Designing a minibinder against a DUF309 domain-containing protein

The starting design is an 83-residue minibinder with four helices, set against a DUF309 domain-containing protein from Rhodobacterales. Every structure and every effect on binding described here is computed rather than measured.

Target sequence: MPALIYPDYAYVPGRTPRHPESLFEALRKSVGADGIPERLMETPAWIAGLSYLEEGFFWEAHEVLEPVWVALAPGSDERELVQALIQLANACLKREMGRPQAVLRICEKTRAHLNSIRVARVMGQSLSDLQETVQALENQAHRDMPNWQENAK

Starting design: MIRLFRRLFRKFIKSIRREIRRALRRMRSAKDREILEDFLDDDDEDDFWTFEDMVDILKLLGRNGIDLSSLKDELEEISRELR

The two are predicted to dock like this:
């Protein structure tokens, strides 16, 4: 695994300063125009994006995964997967911002993208593991709602 | 191009924020109202929206009577390239 550079903090709107817009430019530029998934998986942007998502750098994961999404072919399972990863990062960010209704709405979008994928693994990612992660996030968002006990099952 | 679109989107939303809040009070759809209220509660200068999110908000604004003509050409070009 290549050495990863983490910013000093995970950006959370309303709680931390913004990162300089240029901070992630080298990572973003590591994505070429070639939309071949196997090559995209070797880019620093992909590697950092997965690590950022795992380590709680949710805004940053979105920032570096976006060019990977742009490079992938529209309608492909790979593009649907990366869209789902970006929305998962956004849902996690909204959780950190204390926005449980937004978390639920984004999780619905995330699940729709994952459900369009008919294979068990895309670009090294297990669809069942991602679906479990989305479910856990939805469960927490339901608990975080002001009227949780009335809406819970 | 997506970064330019995001910058234009941000500027557009800021420029019509009062009109959006007036439309919010008139909305009949509880789902549309909830989505837009959540969007407006974000610090919109610090929020990071996907292309899908921005398109969804623009569609919501359009079906609720907000004039999108200042973004029309940009929307059409980017939609074709990212579809």
């Amino acid at each position: 695994m290549p050495a990863l550079i983490y910013p000093d903090y995970a950006y959370v709107p309303g709680r931390t300063p913004r990162h300089p817009e240029s901070l992630f430019e080298a990572l973003r530029k590591s994505v070429g125009a070639d939309g071949i998934p196997e090559r995209l998986m070797e880019t620093p942007a992909w590697i950092a994006g997965l690590s950022y998502l795992e380590e709680g750098f949710f805004w940053e994961a979105h920032e570096v995964l976006e060019p990977v999404w742009v490079a992938l072919a529209p309608g492909s399972d790979e593009r649907e997967l990366v869209q789902a990863l970006i929305q998962l990062a956004n849902a996690c960010l909204k959780r950190e911002m204390g926005r449980p209704q937004a978390v639920l709405r984004i999780c619905e979008k995330t699940r729709a993208h994952l459900n369009s994928i008919r294979v068990a693994r895309v670009m090294g990612q297990s669809l069942s593991d991602l679906q479990e992660t989305v479910q856990a996030l939805e469960n927490q968002a339901h608990r975080d709602m002001p009227n949780w006990q009335e809406n819970a099952k | 191009m997506i970064r330019l679109f995001r910058r234009l989107f941000r500027k557009f939303i800021k420029s019509i924020r009062r009109e959006i809040r007036r439309a919010l009070r008139r909305m009949r759809s509880a789902k549309d109202r909830e989505i837009l209220e959540d969007f407006l509660d974000d610090d919109d200068e610090d929020d990071f929206w996907t292309f899908e999110d921005m398109v969804d908000i623009l569609k919501l604004l359009g079906r609720n009577g907000i004039d999108l003509s200042s973004l029309k050409d940009e929307l059409e070009e980017i939609s074709r390239e990212l579809r």

The binder's helix 1 pairs R3, R6 and R7 with target glutamates and rests I2 against target E66 and W69. From helix 2 and the following loop, binder D38 and D42 reach the target's basic K94, R99 and R105. Helix 3 hydrogen-bonds around target Q87, while binder F51 and L82 lean on target W69. Each step mutates the parent sequence, meaning the best binder design so far.

1. F5→Y changes a helix 1 residue that has no stable contact with the target. For this variant, the predicted strength of binding shrinks sharply. The binder can no longer be placed with confidence, so there are no contacts to explain the loss. The parent sequence keeps F5.

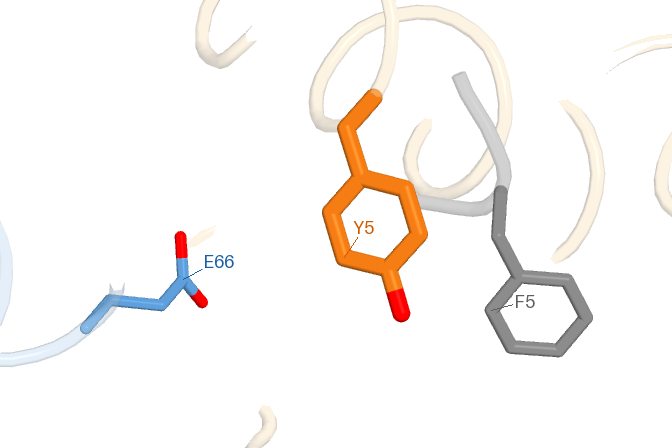
F5→Y near target E66, with the variant laid onto the earlier pose, the old side chain in gray, the new one in orange and target residues in blue. These views use one predicted model apiece and draw its polar contacts as dashes; a bond that most other predictions lack is treated as absent in the text.

2. I2→Y replaces the helix 1 isoleucine lying against target E66 and W69. In this variant, the modelled bond with the target is stronger than in the parent sequence. Y2 hydrogen-bonds to target E66 and also covers target R28, P67 and V70, while binder F5 joins the interface. Tyrosine probably suits this mixed surface by offering both a broad ring and a hydroxyl. The mutation is kept.

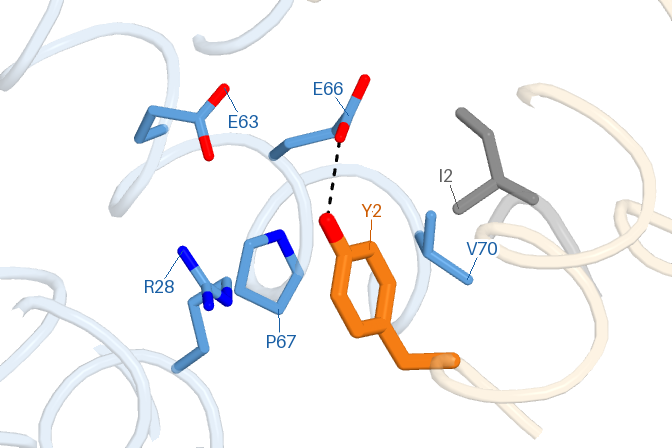
I2→Y with target R28, E63, E66, P67 and V70, the old binder laid onto the new pose.

3. F5→Y comes up again, with F5 now touching target E66, W69 and V70. Our model suggests that the mutation enhances recognition of the target, and it is kept. Y5 has the same neighbours, so its contacts do not explain the gain. The contrast with step 1 suggests that Y2 first had to seat this helix: a mutation's effect depends on its background.

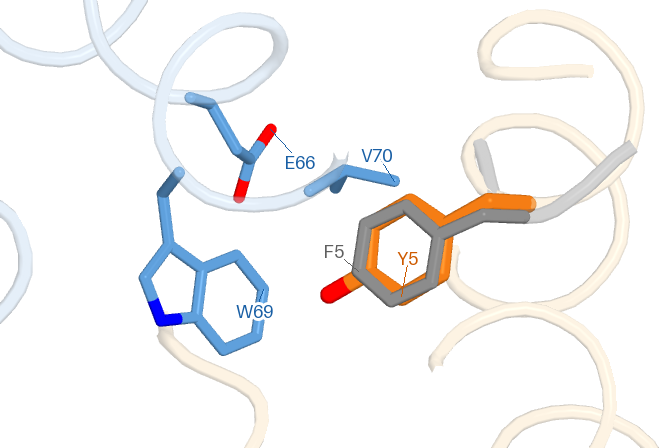
F5→Y with target E66, W69 and V70.

4. F48→H alters a loop residue nestled among target P13, W59, L93, K94 and M97, its backbone bonded to target H62 and N90. The variant, set against the parent sequence, is predicted to be a far weaker binder and is dropped. No reliable placement emerges. Histidine may be too polar for this largely hydrophobic pocket.

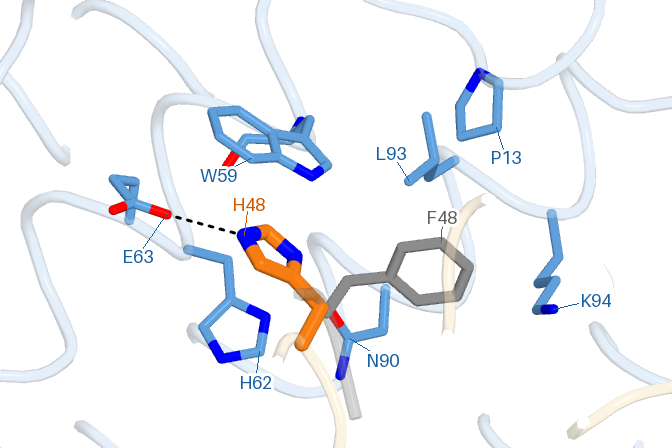
F48→H with target P13, W59, H62, L93 and K94.

5. Y5→R, F48→R and D53→F come together. Binder Y5 touches target E66, W69 and V70, binder F48 fills its pocket, and D53 in binder helix 3 pairs with target K109. These mutations greatly weaken predicted binding and are discarded. The binder shifts: its R5 loses contact, R48 pairs with target E63, and F53 meets target R105. Putting charges on hydrophobic patches is a plausible cause, though no mutation is isolated.

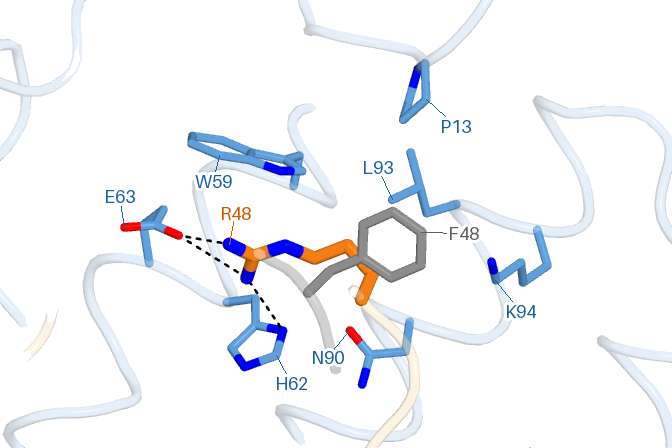
F48→R with target W59, H62, E63, L93 and K94.

6. L82→F enlarges a helix 4 residue that rests on target W69 and V70 and makes a backbone hydrogen bond with target R79. The computed strength of binding falls steeply, so L82 stays. F82 retains both hydrophobic neighbours but lacks the hydrogen bond, perhaps because the ring pushes the helix end out of place.

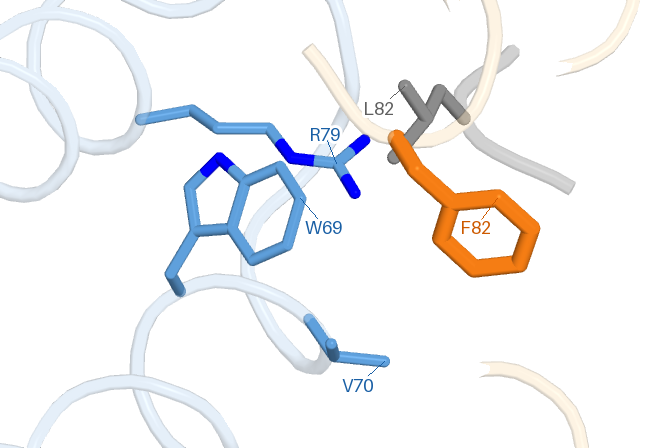
L82→F with target W69, V70 and R79, the old binder laid onto the new pose.

7. E45→N neutralizes a loop residue that only grazes target R18. The predicted bond with the target is weaker than in the parent sequence, so E45 stays. N45 skims target Y11 and R18, while binder D46 loses its bonds to both. The mutation may unsettle the surrounding acidic loop.

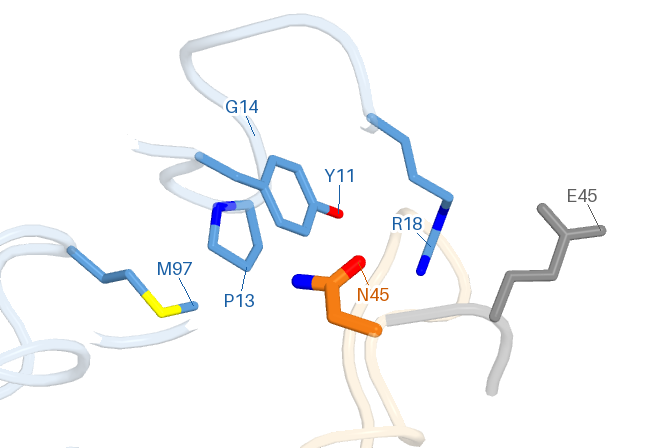
E45→N with target Y11, P13 and R18, the old binder laid onto the new pose.

8. M1→K, F48→L and R83→Q change both ends of the binder and its pocket residue. Binder M1 has no lasting contact, and R83 brushes target P74. Our model suggests that the trio enhances recognition, and all three are carried forward. The ends remain as detached as before, L48 rests only on target P13, and binder D38 gains a backbone hydrogen bond with target R99. With less packing in the pocket, the contacts do not readily explain the gain, and no single mutation can be credited.

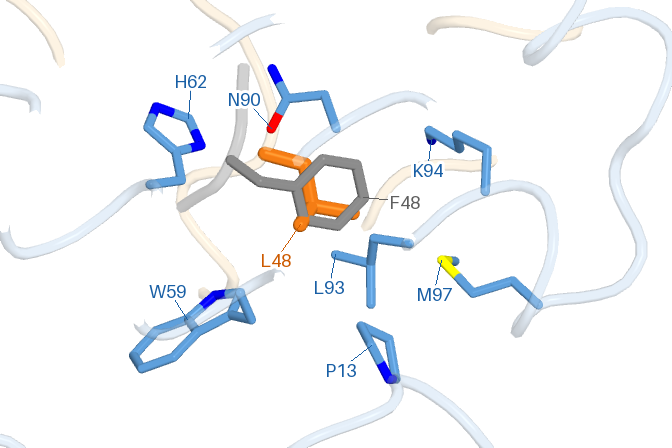
F48→L with target P13, W59, L93, K94 and M97.

9. D46→L replaces a loop aspartate that hydrogen-bonds to target Y11 and W59, touches target P13 and pairs with target R18. Set against the parent sequence, the variant is a weaker binder in the prediction and is dropped. L46 holds no contact, presumably because a hydrocarbon side chain cannot replace those polar links.

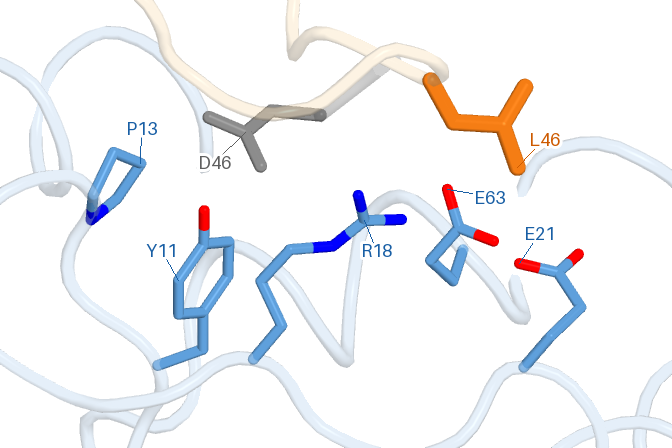
D46→L with target Y11, P13 and R18.

10. E45→D shortens a loop residue that now forms a salt bridge with target R18. This conservative mutation weakens predicted binding and is not kept. D45 retains the bridge and hydrogen-bonds to target Y11, but binder D43 loses target R18 and binder D38 loses target R99. Taken with step 7, this suggests that glutamate's length matters here.

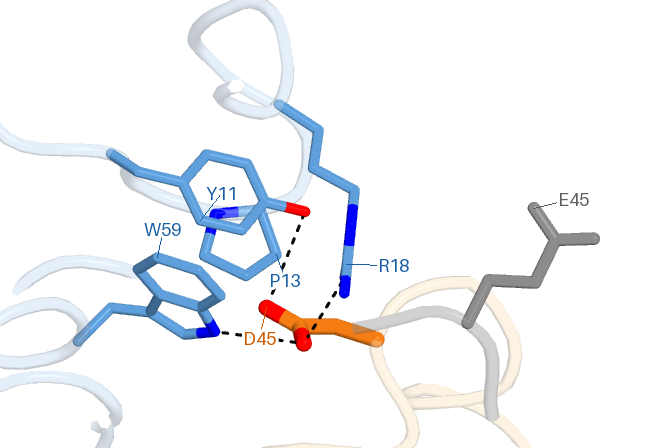
E45→D with target Y11, P13, R18 and W59.

11. I35→E and D41→Y in helix 2 accompany T50→L in the loop. The old residues lightly touch target R105, R99 and the surface around Q87, respectively. The expected strength of binding shrinks greatly, and the set is rejected. E35 meets target R105, Y41 has no stable partner, and L50 presses on target W69, Q83, I86 and Q87. Binder D46 loses its hydrogen bonds, which may outweigh the added packing.

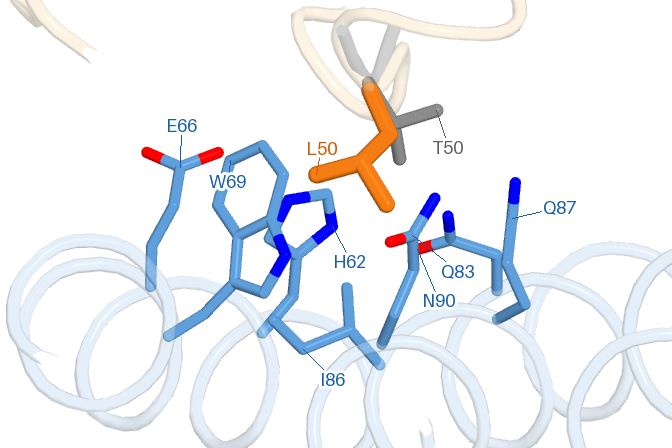
T50→L with target W69, Q83, I86 and Q87.

12. D47→R reverses a loop charge lying near the likewise negative target E21 and E63. The modelled bond is about as strong as in the parent sequence, which stays unchanged. R47 forms salt bridges with both glutamates, but binder D38 lets go of target R99, so gain and loss may cancel.

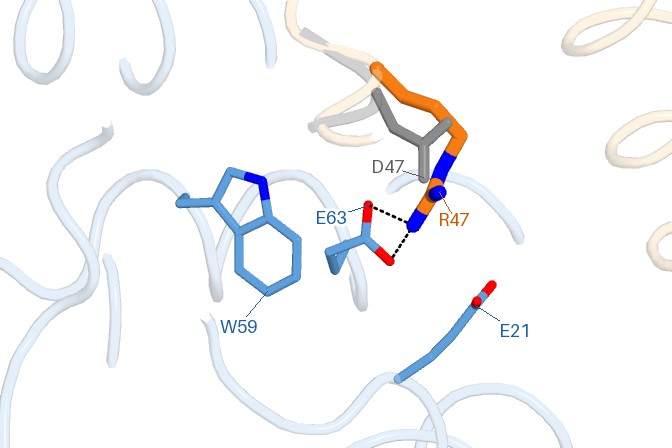
D47→R with target E21, W59 and E63.

13. I35→V trims a helix 2 residue at the edge of target R105. Our model suggests that this hinders recognition, so I35 stays. V35 settles against that arginine, while binder D38 loses its backbone bond with target R99 and binder E52 its salt bridge with target K109. The cost seems to be indirect.

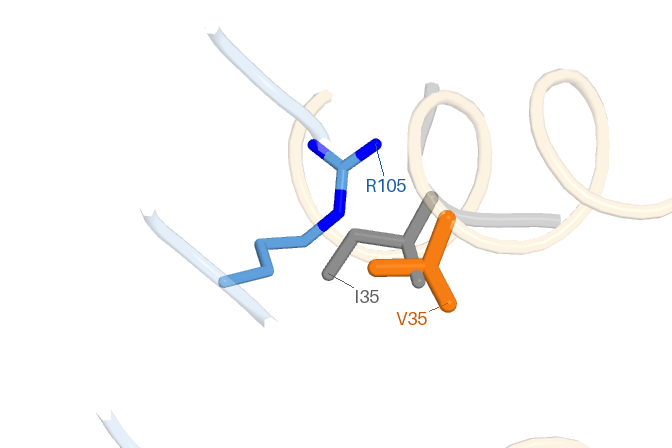
I35→V with target R105.

14. Y2→L, E34→Y and L82→P touch three helices. Binder Y2 bonds to target E66, E34 to target Q101, and L82 rests on target W69 and V70. Compared with the parent sequence, the variant is predicted to be a much weaker binder and is discarded. L2 keeps target P67 and V70 but loses the hydrogen bond, Y34 still holds target Q101, and P82 disengages. The missing hydroxyl and the helix-breaking proline are both plausible causes.

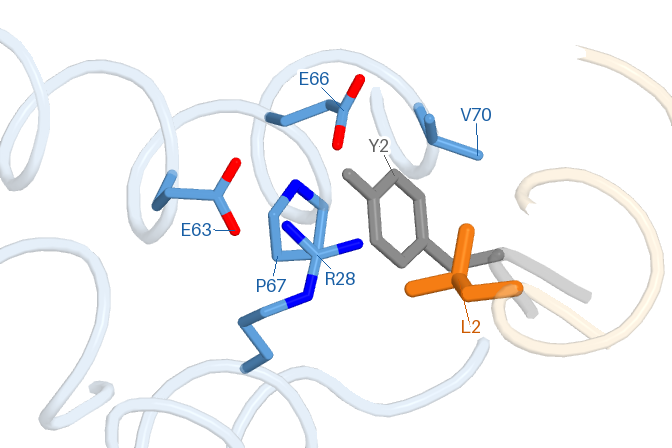
Y2→L with target E66, P67 and V70.

15. E34→L, D38→S and E81→P remove three acids. Binder E34 bonds to target Q101, D38 pairs with target R99 and R105, and E81 grazes target V70. This triple mutation weakens computed binding and is dropped. L34 loses its hydrogen bond, S38 trades salt bridges for hydrogen bonds with target R105, and P81 remains peripheral. Losing negative charge beside the target's arginines probably contributes.

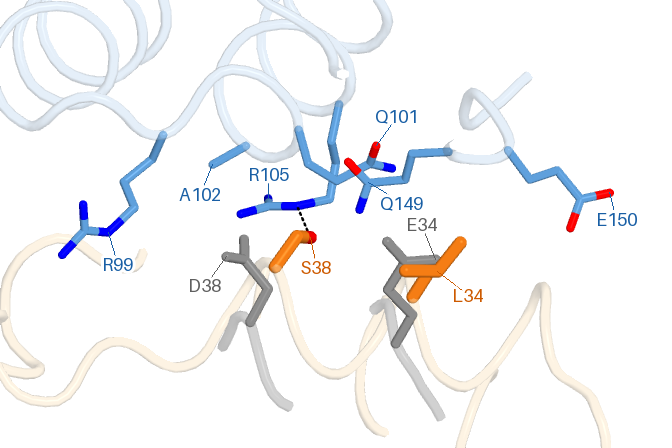
D38→S and E34→L with target R99, Q101, A102 and R105.

16. D42→G, D46→G and L48→W rework the loop, where D42 pairs with target K94 and R99, D46 holds target Y11 and R18, and L48 touches target P13. The predicted strength of binding persists at about the same level, and the parent sequence stands. The glycines make little or no contact, while W48 reaches target L93 and K94 and restores backbone bonds with target H62 and N90. Refilling the pocket may offset the lost acids.

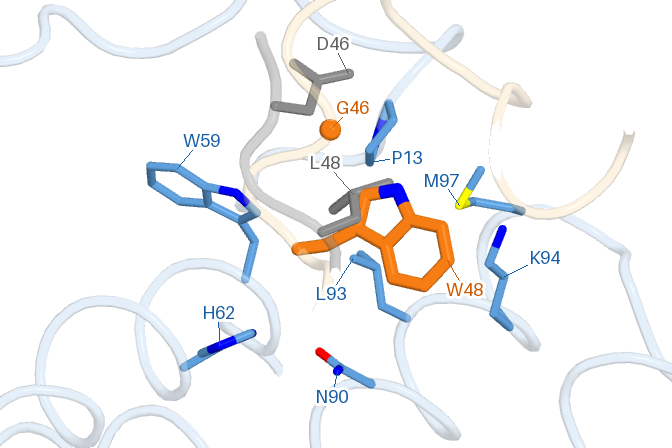
L48→W and D46→G with target P13, H62, N90, L93 and K94.

17. F51→Y adds a hydroxyl to the helix 3 ring that leans on target W69. The computed bond is weaker than in the parent sequence, so F51 stays. Y51 hardly reaches the tryptophan, and binder D43 and D46 lose polar links. The hydroxyl probably fits poorly at this nonpolar contact.

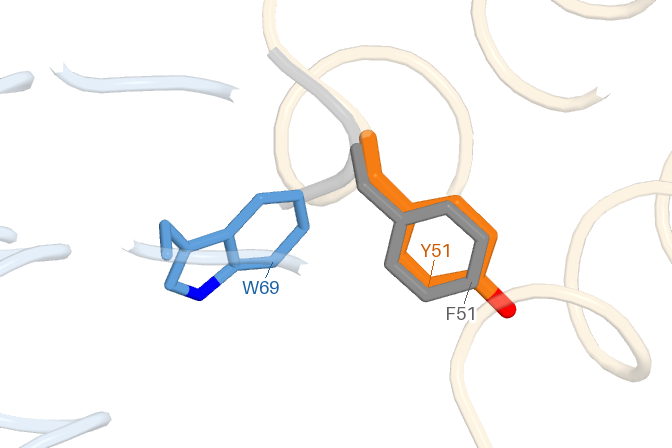
F51→Y with target W69.

18. F39→L removes a helix 2 ring lying against target R105. Our model suggests that this severely hinders recognition, and it is rejected. L39 makes no lasting contact, and binder E34, D43 and E52 each lose a polar link. An aromatic face can attract arginine's positive charge as leucine cannot, which may explain the loss.

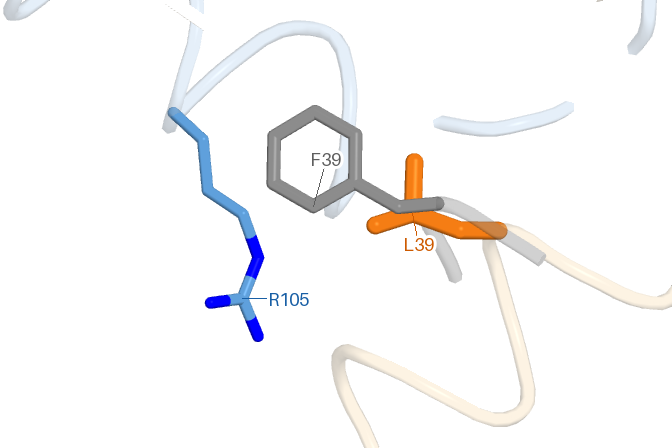
F39→L with target R105.

19. R3→I, F39→V and D43→E alter residues that engage target E25, R105 and R18, respectively. Set against the parent sequence, the variant is expected to be a far weaker binder and is dropped. I3 rests on target K29, while binder V39 and E43 are out of contact. The result fits step 18, although the lost salt bridges may also contribute.

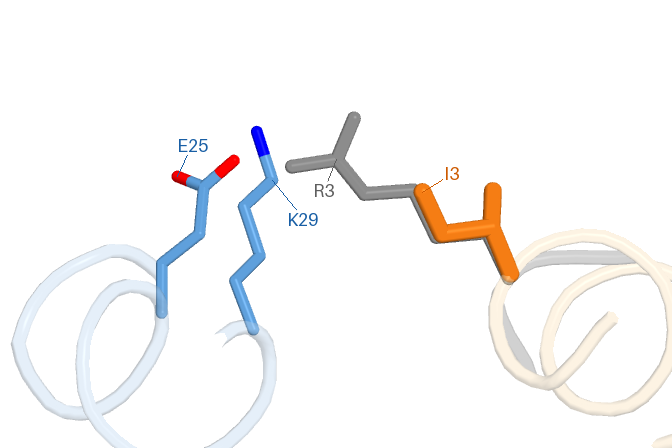
R3→I with target E25 and K29.

The best design comes from step 8 and carries M1→K, I2→Y, F5→Y, F48→L and R83→Q. It is predicted to bind far better than the start, with a confidently modelled interface.

Final design: KYRLYRRLFRKFIKSIRREIRRALRRMRSAKDREILEDFLDDDDEDDLWTFEDMVDILKLLGRNGIDLSSLKDELEEISRELQ

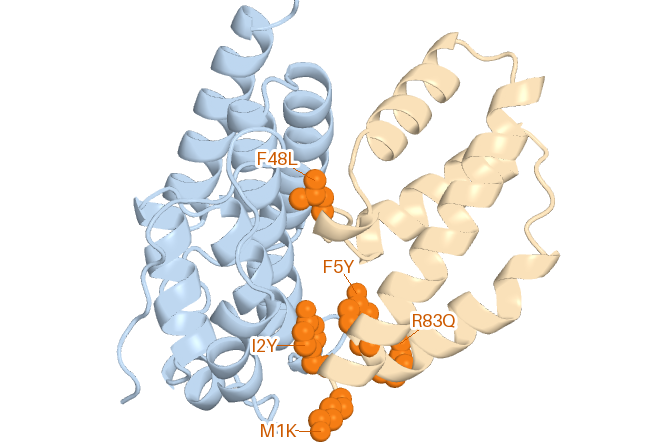
The whole final complex, with the target in pale blue, the binder in pale orange and the side chains that differ from the start as orange spheres.

Along the target helix bearing E66, W69 and V70, the predictions favor tyrosine at binder position 2, tyrosine at 5 once Y2 is present, phenylalanine at 51 and leucine at 82. They favor an aromatic ring at binder position 39, against target R105, and a hydrophobic side chain at 48, where phenylalanine, leucine and tryptophan all appear workable.

Around these contacts, the predictions favor acids facing the target's basic residues: binder D38 and D42 toward target K94, R99 and R105, and binder D43, E45 and D46 toward target R18. Binder E52 and D56 pair with target K109, though neither was varied. The predictions disfavor polar or charged residues at binder position 48, a ring at 82, a hydroxyl at 51, smaller side chains at 35, 39 or 45, and removing the loop's acids without compensation.